# A helical minibinder against a VRR-NUC domain from Pectinatus

The target was a VRR-NUC domain-containing protein from Pectinatus, possibly represented here by a single domain. Its binding site combined a largely hydrophobic sheet, a neighboring helix and the loops around them. The binder was a 94-residue minibinder that met this surface with two helices.

Target sequence: MLERDLEHKFKKEVQKRLNAFVWKFVSPGIAGVPDRLVILPNGRCIFAELKKEGETLRPLQLYRRQQLQKMGMAVWVIDSNEKIREFINAYKV

Starting binder sequence: DEEDEEDEEDEEDEEEEQAELIQIAMHVATVAILAAMQNGASPSSVRDGVRLLRRLYRLAQRNPKVPDPRLAQFQRIIDVIERLFRRFLRRRQQ

Structure prediction before any mutation:
Amino acid sequence: MLERDLEHKFKKEVQKRLNAFVWKFVSPGIAGVPDRLVILPNGRCIFAELKKEGETLRPLQLYRRQQLQKMGMAVWVIDSNEKIREFINAYKV
Amino acid sequence: DEEDEEDEEDEEDEEEEQAELIQIAMHVATVAILAAMQNGASPSSVRDGVRLLRRLYRLAQRNPKVPDPRLAQFQRIIDVIERLFRRFLRRRQQ
């Protein structure tokens, strides 16, 4: 499965099922930041990193995830259709 | 995973990166709070967002690489957010 297909499915399913904003996130001043931002209607904000099936976080991405989590931010790695379903289940009302 | 001299330089780089990441997180939290109030989310959900924003602000205050003008800007944003939240609470009491 191409990463682009997973990105489209994540955005479509999350926007539809969670009534959420799903934005591509770009941080020009700092590397390794997750590349998607999800804003739920209840005000939760979640970072998401999209990966092709079989890929894992690079060391810098893992470090950024740990930094964000320590600050109290939620960070998910989405690398499969199963992960999309898990994400939706975690945040559905 | 780096040596002693890189450790000192890495520590300064980490503070700068932390400062930027905190500011990013604060902007994200602000947008989420505003969206929650716009969407009529529960008061407890909005309050959780405000608590996160204030936690992030405290982290920013402790980081020497966050410039004073930036802290002042975030303080103004927080003041506005808290006023909007008080108004949000009053409307739900009516």

Every structure and outcome described here came from computation, and no affinity was measured. Each variant was built on the best design up to that point, called the baseline, and compared with it.

## The target's helix and the adjoining sheet

Valine in place of Leu21, on the binder's first helix, was predicted to weaken binding. Leucine had reached the target's Ile30, Gln67, Leu68 and Met71. Valine kept Leu68 and Met71 and touched Arg64, but lost Ile30 and Gln67. The shorter side chain probably could not span the gap between the target's loop and helix.

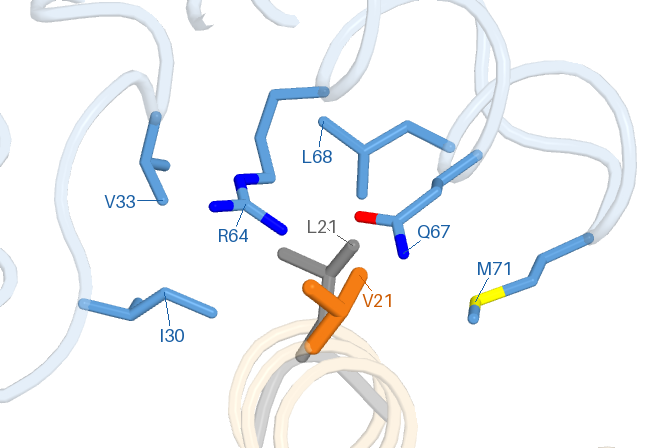
Valine in place of binder Leu21, with the old side chain in gray, the new in orange and target residues, including Ile30, Gln67, Leu68 and Met71, in blue. Throughout, dashed lines are the polar contacts of just the one model drawn; the text counts only contacts that most of the models share.

With isoleucine in place of Leu59, on its second helix, the binder was more likely to bind, by the model. Both isomers rested on the target's Met71, but new contacts appeared elsewhere: binder Glu17 and Leu21 packed against target Arg64, and binder Leu56 against target Met73. The altered branching may have let the helices settle more closely. This variant became the baseline.

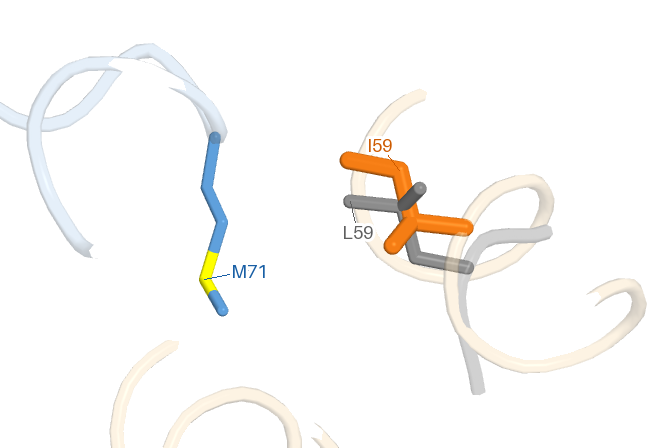
Isoleucine in place of binder Leu59, beside target Met71.

Isoleucine in place of Val28, in the binder's first helix, was predicted to weaken binding sharply. It added the target's Phe25 and Phe47 to valine's partners, Leu37 and Cys45. However, binder Ala32 came away from target Cys45, and binder Leu56 from target Met73. The extra methyl group may have propped the helix off the sheet, improving local packing at the expense of the wider fit.

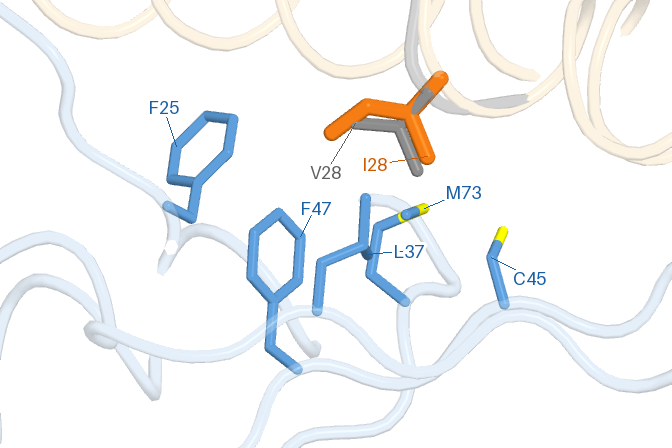
Isoleucine in place of binder Val28, among target Phe25, Leu37, Cys45 and Phe47.

Leucine in place of Glu14, earlier in the same helix, made the design less likely to bind, by the model. Glutamate had only grazed the target's Tyr63 and Gln67. Leucine packed against Tyr63, while binder Glu17 lost touch with target Ile30. An oily side chain may have been ill suited to this peripheral position, though the contacts gave no firm explanation.

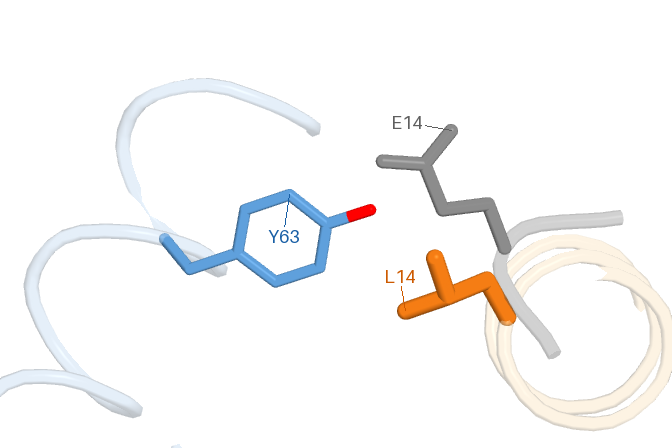
Leucine in place of binder Glu14, next to target Tyr63.

## Around the target's Asn42 turn and Met73 loop

Glycine in place of the binder's Ala32 was predicted to strengthen binding. Alanine had pressed on the target's Gly43 and Cys45, which glycine only brushed. Binder Asn39 gained a hydrogen bond to the backbone of target Pro41, although binder Gln18, Leu21 and Ser45 each gave up some packing. Glycine usually costs a helix stability, but removing the methyl group here plausibly allowed a closer approach to the turn. The substitution was carried forward.

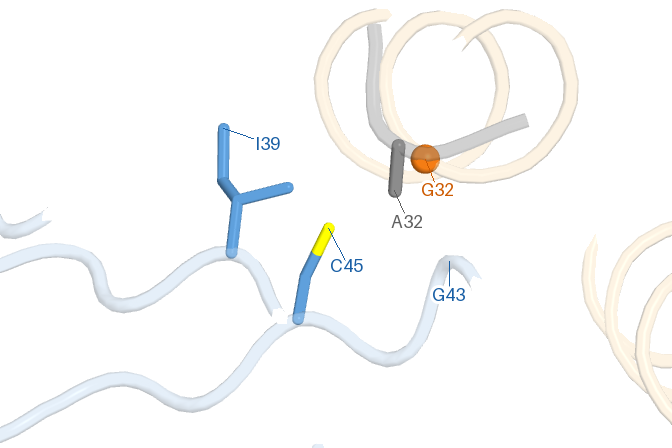
Glycine in place of binder Ala32, facing target Ile39, Gly43 and Cys45.

Predicted binding weakened greatly with leucine in place of Ser45, on the binder's second helix. Serine had lain at the edge of contact with the target's Asn42. Leucine packed against that residue, while binder Ala36 lost its own contact with it. A bulky hydrocarbon offers an amide no hydrogen bonds, and it may also have displaced the turn.

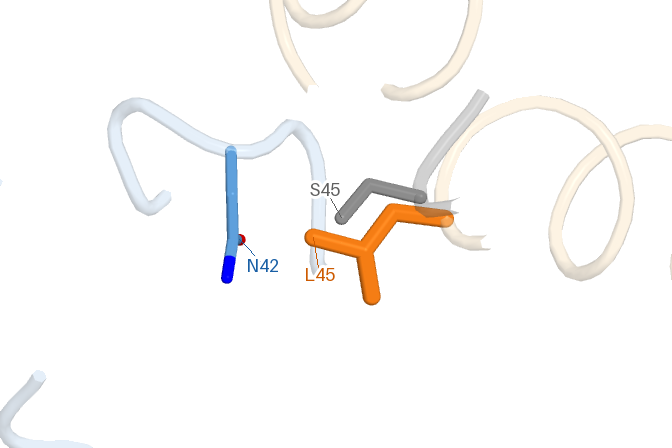
Leucine in place of binder Ser45, beside target Asn42.

Threonine in place of the binder's Ala36 left the design far less likely to bind, by the model. Alanine had sat against the target's Asn42, but the variant could not be placed reliably, so its contacts were unknown. Threonine is larger and branches at its beta carbon, which suggested crowding where the first helix met the turn.

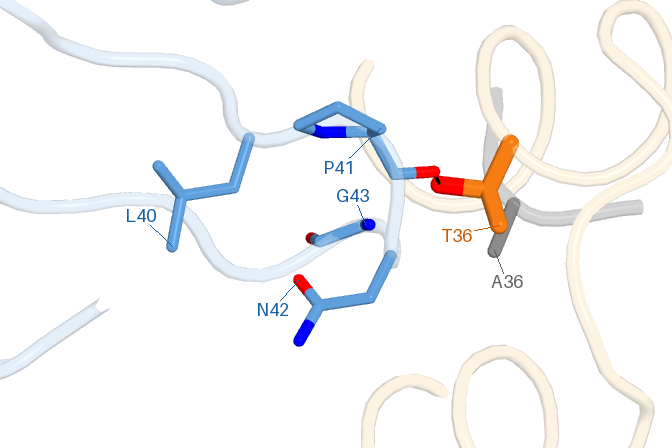
Threonine in place of binder Ala36, by the target's turn from Leu40 to Gly43.

Isoleucine in place of Leu52, in the binder's second helix, was predicted to weaken binding severely. Leucine had covered the target's Gly72 and Met73, whereas isoleucine made only a glancing contact with Met73. Moving the branch toward the backbone apparently withdrew the bulk that had reached this loop.

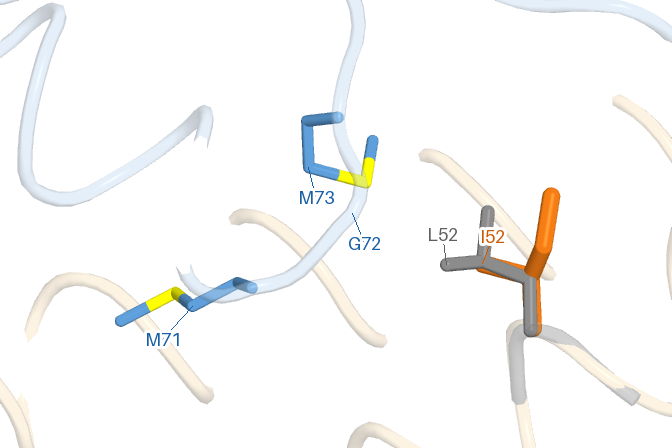
Isoleucine in place of binder Leu52, near target Met71, Gly72 and Met73.

## The sheet and its borders

A variant combining asparagine in place of Asp1, valine in place of Ala35, aspartate in place of Ser45 and glutamine in place of Arg54 was more likely to bind, by the model. Binder positions 1 and 54 made no lasting contact with the target before or after. Ala35 had merely skimmed target Pro41, whereas valine packed against target Phe21 and Ile39. Aspartate brought a polar group against target Asn42, and binder Arg55 lost its packing on target Met71.

Covering the hydrophobic patch and giving the amide a polar neighbor were both plausible benefits, but neither was tested alone. All four substitutions entered the baseline.

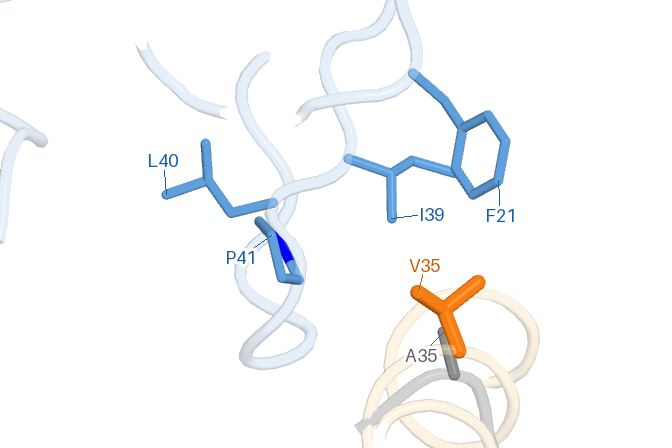
Valine in place of binder Ala35, with target Phe21, Ile39 and Pro41.

Alanine in place of the binder's Val28 left predicted binding about the same, and valine stayed. In this baseline, valine touched the target's Phe25, Leu37, Cys45 and Phe47. Alanine kept only Leu37 and Cys45, but binder Ile24 picked up Phe47, and binder Glu17 and Leu21 gained packing on target Ile30 and Arg64, respectively. Together with the earlier isoleucine variant, this suggested that neighbors could make up for a smaller residue more easily than they could accommodate a larger one.

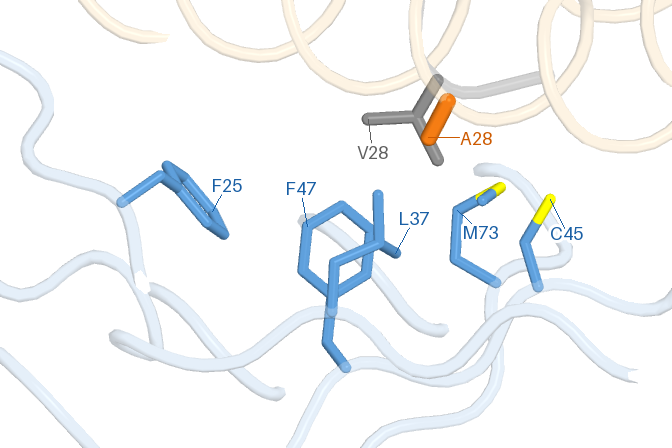
Alanine in place of binder Val28, among target Phe25, Leu37, Cys45 and Phe47.

Asparagine in place of Glu14, aspartate in place of Glu17, lysine in place of Glu20 and methionine in place of Leu52 together left the binder about as likely to bind, by the model. Asparagine lost glutamate's faint contacts, while aspartate preserved the salt bridge to target Arg64. Lysine turned a slight touch on target Ile30 into packing and hydrogen-bonded to the backbone of target Gly29. Methionine kept target Gly72 but not Met73. Gains and losses may have canceled, and none of the substitutions was retained.

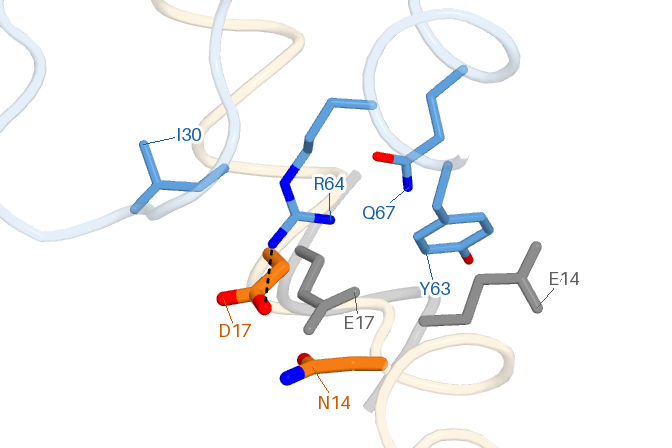
Aspartate in place of binder Glu17 and asparagine in place of Glu14, near target Ile30, Tyr63, Arg64 and Gln67.

Arginine in place of Gln18, tyrosine in place of Leu21, alanine in place of Val35 and glycine in place of Leu52 were jointly predicted to weaken binding drastically. No dependable complex emerged. In the baseline, binder Gln18 had only brushed the target's helix, but Leu21 had packed against it, Val35 against the sheet and Leu52 against the Met73 loop. Tyrosine may have been too large, and alanine and glycine removed hydrophobic surface, but their effects could not be separated.

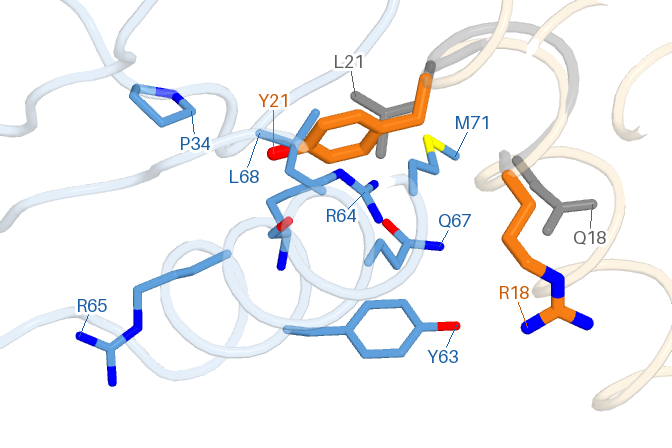
Tyrosine in place of binder Leu21 and arginine in place of Gln18, overlaid on the baseline's pose near target Arg64, Gln67, Leu68 and Met71.

The binder was much less likely to bind, by the model, with tyrosine in place of Glu17, leucine in place of Glu20, isoleucine in place of Ala36 and valine in place of Leu56. Its position on the target was again uncertain. The original residues had, respectively, paired with target Arg64, grazed Ile30, and packed on Asn42 and Met71. Isoleucine at position 36 was a reasonable suspect, given the result with threonine, but the other substitutions could have contributed.

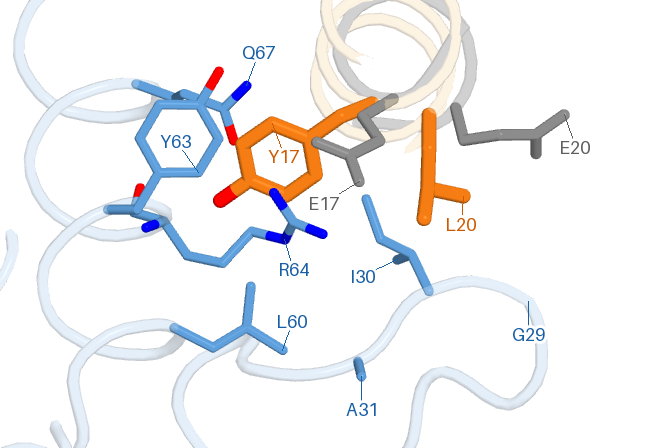
Tyrosine in place of binder Glu17 and leucine in place of Glu20, overlaid on the baseline's pose near target Gly29, Ile30, Tyr63 and Arg64.

## Along the binder's first helix

Arginine in place of the binder's Glu11 made no appreciable difference to predicted binding and was not kept. Neither residue held a steady contact with the target, so the reversed charge probably had no partner to affect.

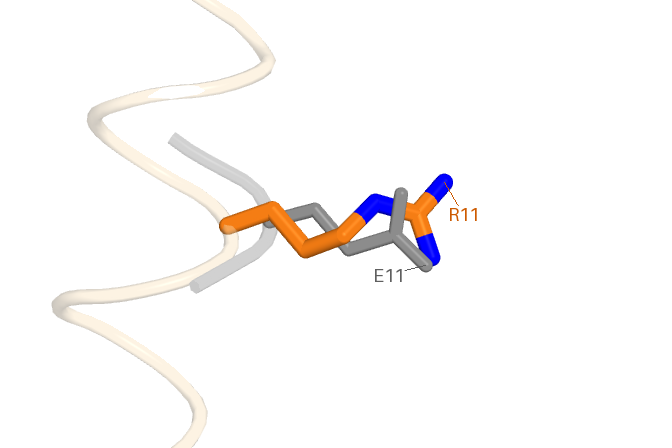
Arginine in place of binder Glu11, with no target residue near enough to be drawn.

With lysine in place of Glu14, the binder was about as likely to bind as the baseline, by the model. Glutamate had lightly touched target Tyr63 and Gln67, and lysine just reached Tyr63, while binder Glu20 gained packing on target Ile30. Glutamate stayed, although the position seemed to accept polar residues of either charge more readily than leucine.

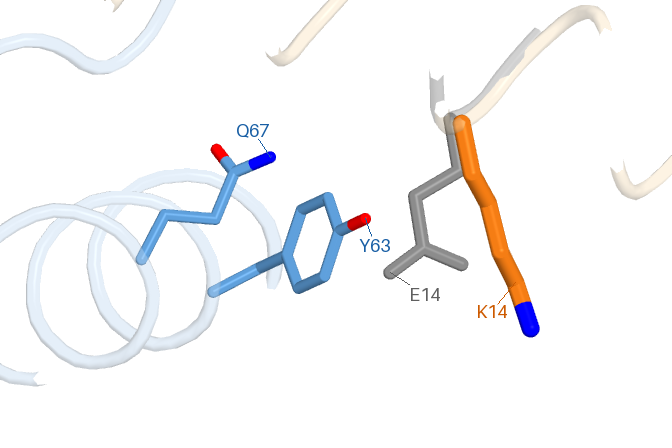
Lysine in place of binder Glu14, near target Tyr63 and Gln67.

Leucine in place of the binder's Val31 was predicted neither to strengthen nor to weaken binding noticeably. It kept valine's contact with target Trp23 and extended to Ile39, and binder Gln18 gained packing on target Met71. There appeared to be room for either aliphatic residue, but the added contacts brought no clear benefit, and valine remained.

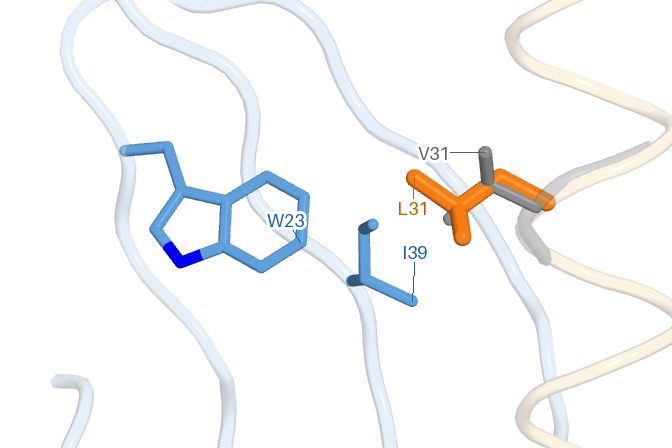
Leucine in place of binder Val31, against target Trp23 and Ile39.

Predicted binding was essentially unchanged by glutamate in place of the binder's Gln18, so the baseline stood. These similarly shaped residues both only skimmed target Gln67 and Met71, presumably leaving the new charge in solvent.

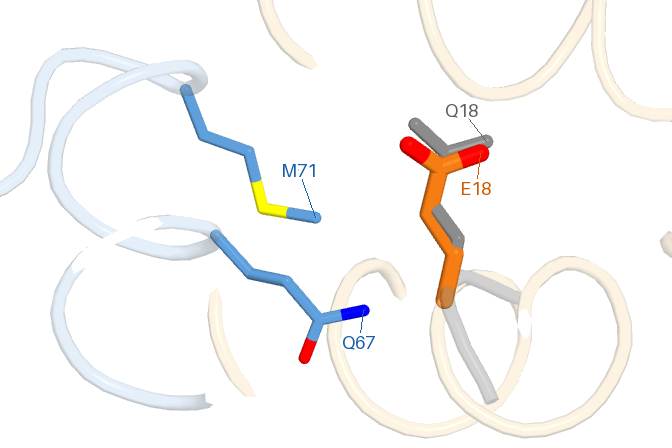
Glutamate in place of binder Gln18, near target Gln67 and Met71.

Lysine in place of the binder's Glu17 left the design roughly as likely to bind, by the model, and was not adopted. Glutamate had formed a salt bridge with target Arg64. Lysine instead hydrogen-bonded to the backbone of target Gly29 and packed on Ile30, while binder Val28 lost target Phe25. The long, flexible side chain seemed to have traded one polar partner for another.

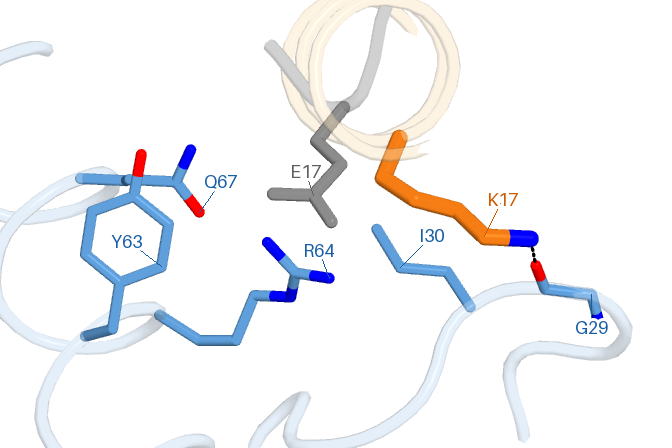
Lysine in place of binder Glu17, between target Gly29, Ile30 and Arg64.

## The interface as a whole

The best design carried isoleucine in place of Leu59, glycine in place of Ala32, and the jointly introduced Asn1, Val35, Asp45 and Gln54. It was far more likely to bind than the starting design, by the model, and its interface was predicted with confidence.

Final binder sequence: NEEDEEDEEDEEDEEEEQAELIQIAMHVATVGILVAMQNGASPSDVRDGVRLLQRLYRIAQRNPKVPDPRLAQFQRIIDVIERLFRRFLRRRQQ

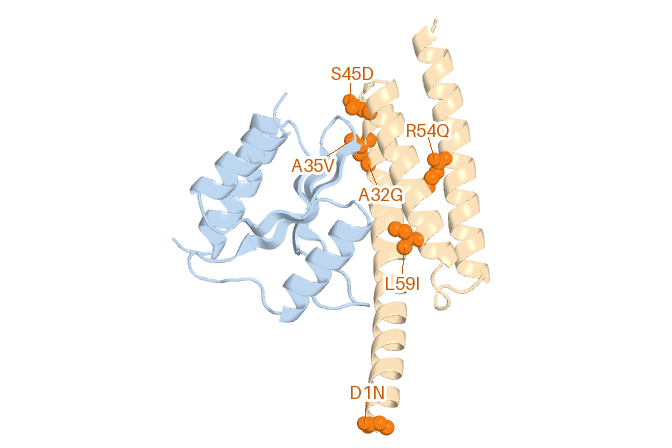
The final complex, with the target in pale blue, the binder in pale orange and side chains that differ from the start as orange spheres.

The predictions favored aliphatic side chains of well-matched shape across the center of the site. On the binder, these were leucine at 21 against the target's Ile30 and helix, leucine at 52 over its Gly72 and Met73, and isoleucine at 59 alongside Leu56 on its Met71. Over the target's sheet, binder position 28 accepted valine or alanine and position 31 valine or leucine, while valine at 35 belonged to a favored combination.

Near the target's Asn42 turn, the predictions favored leaving room, with glycine at binder position 32, alanine at 36 and, less certainly, a small polar residue at 45. Charge mattered little at binder positions 11, 14, 17 and 18 in the variants tried. The substitutions to avoid, by the model, were added bulk at 28 or 36, leucine at 14 or 45, and beta-branched replacements for the leucines at 21 and 52.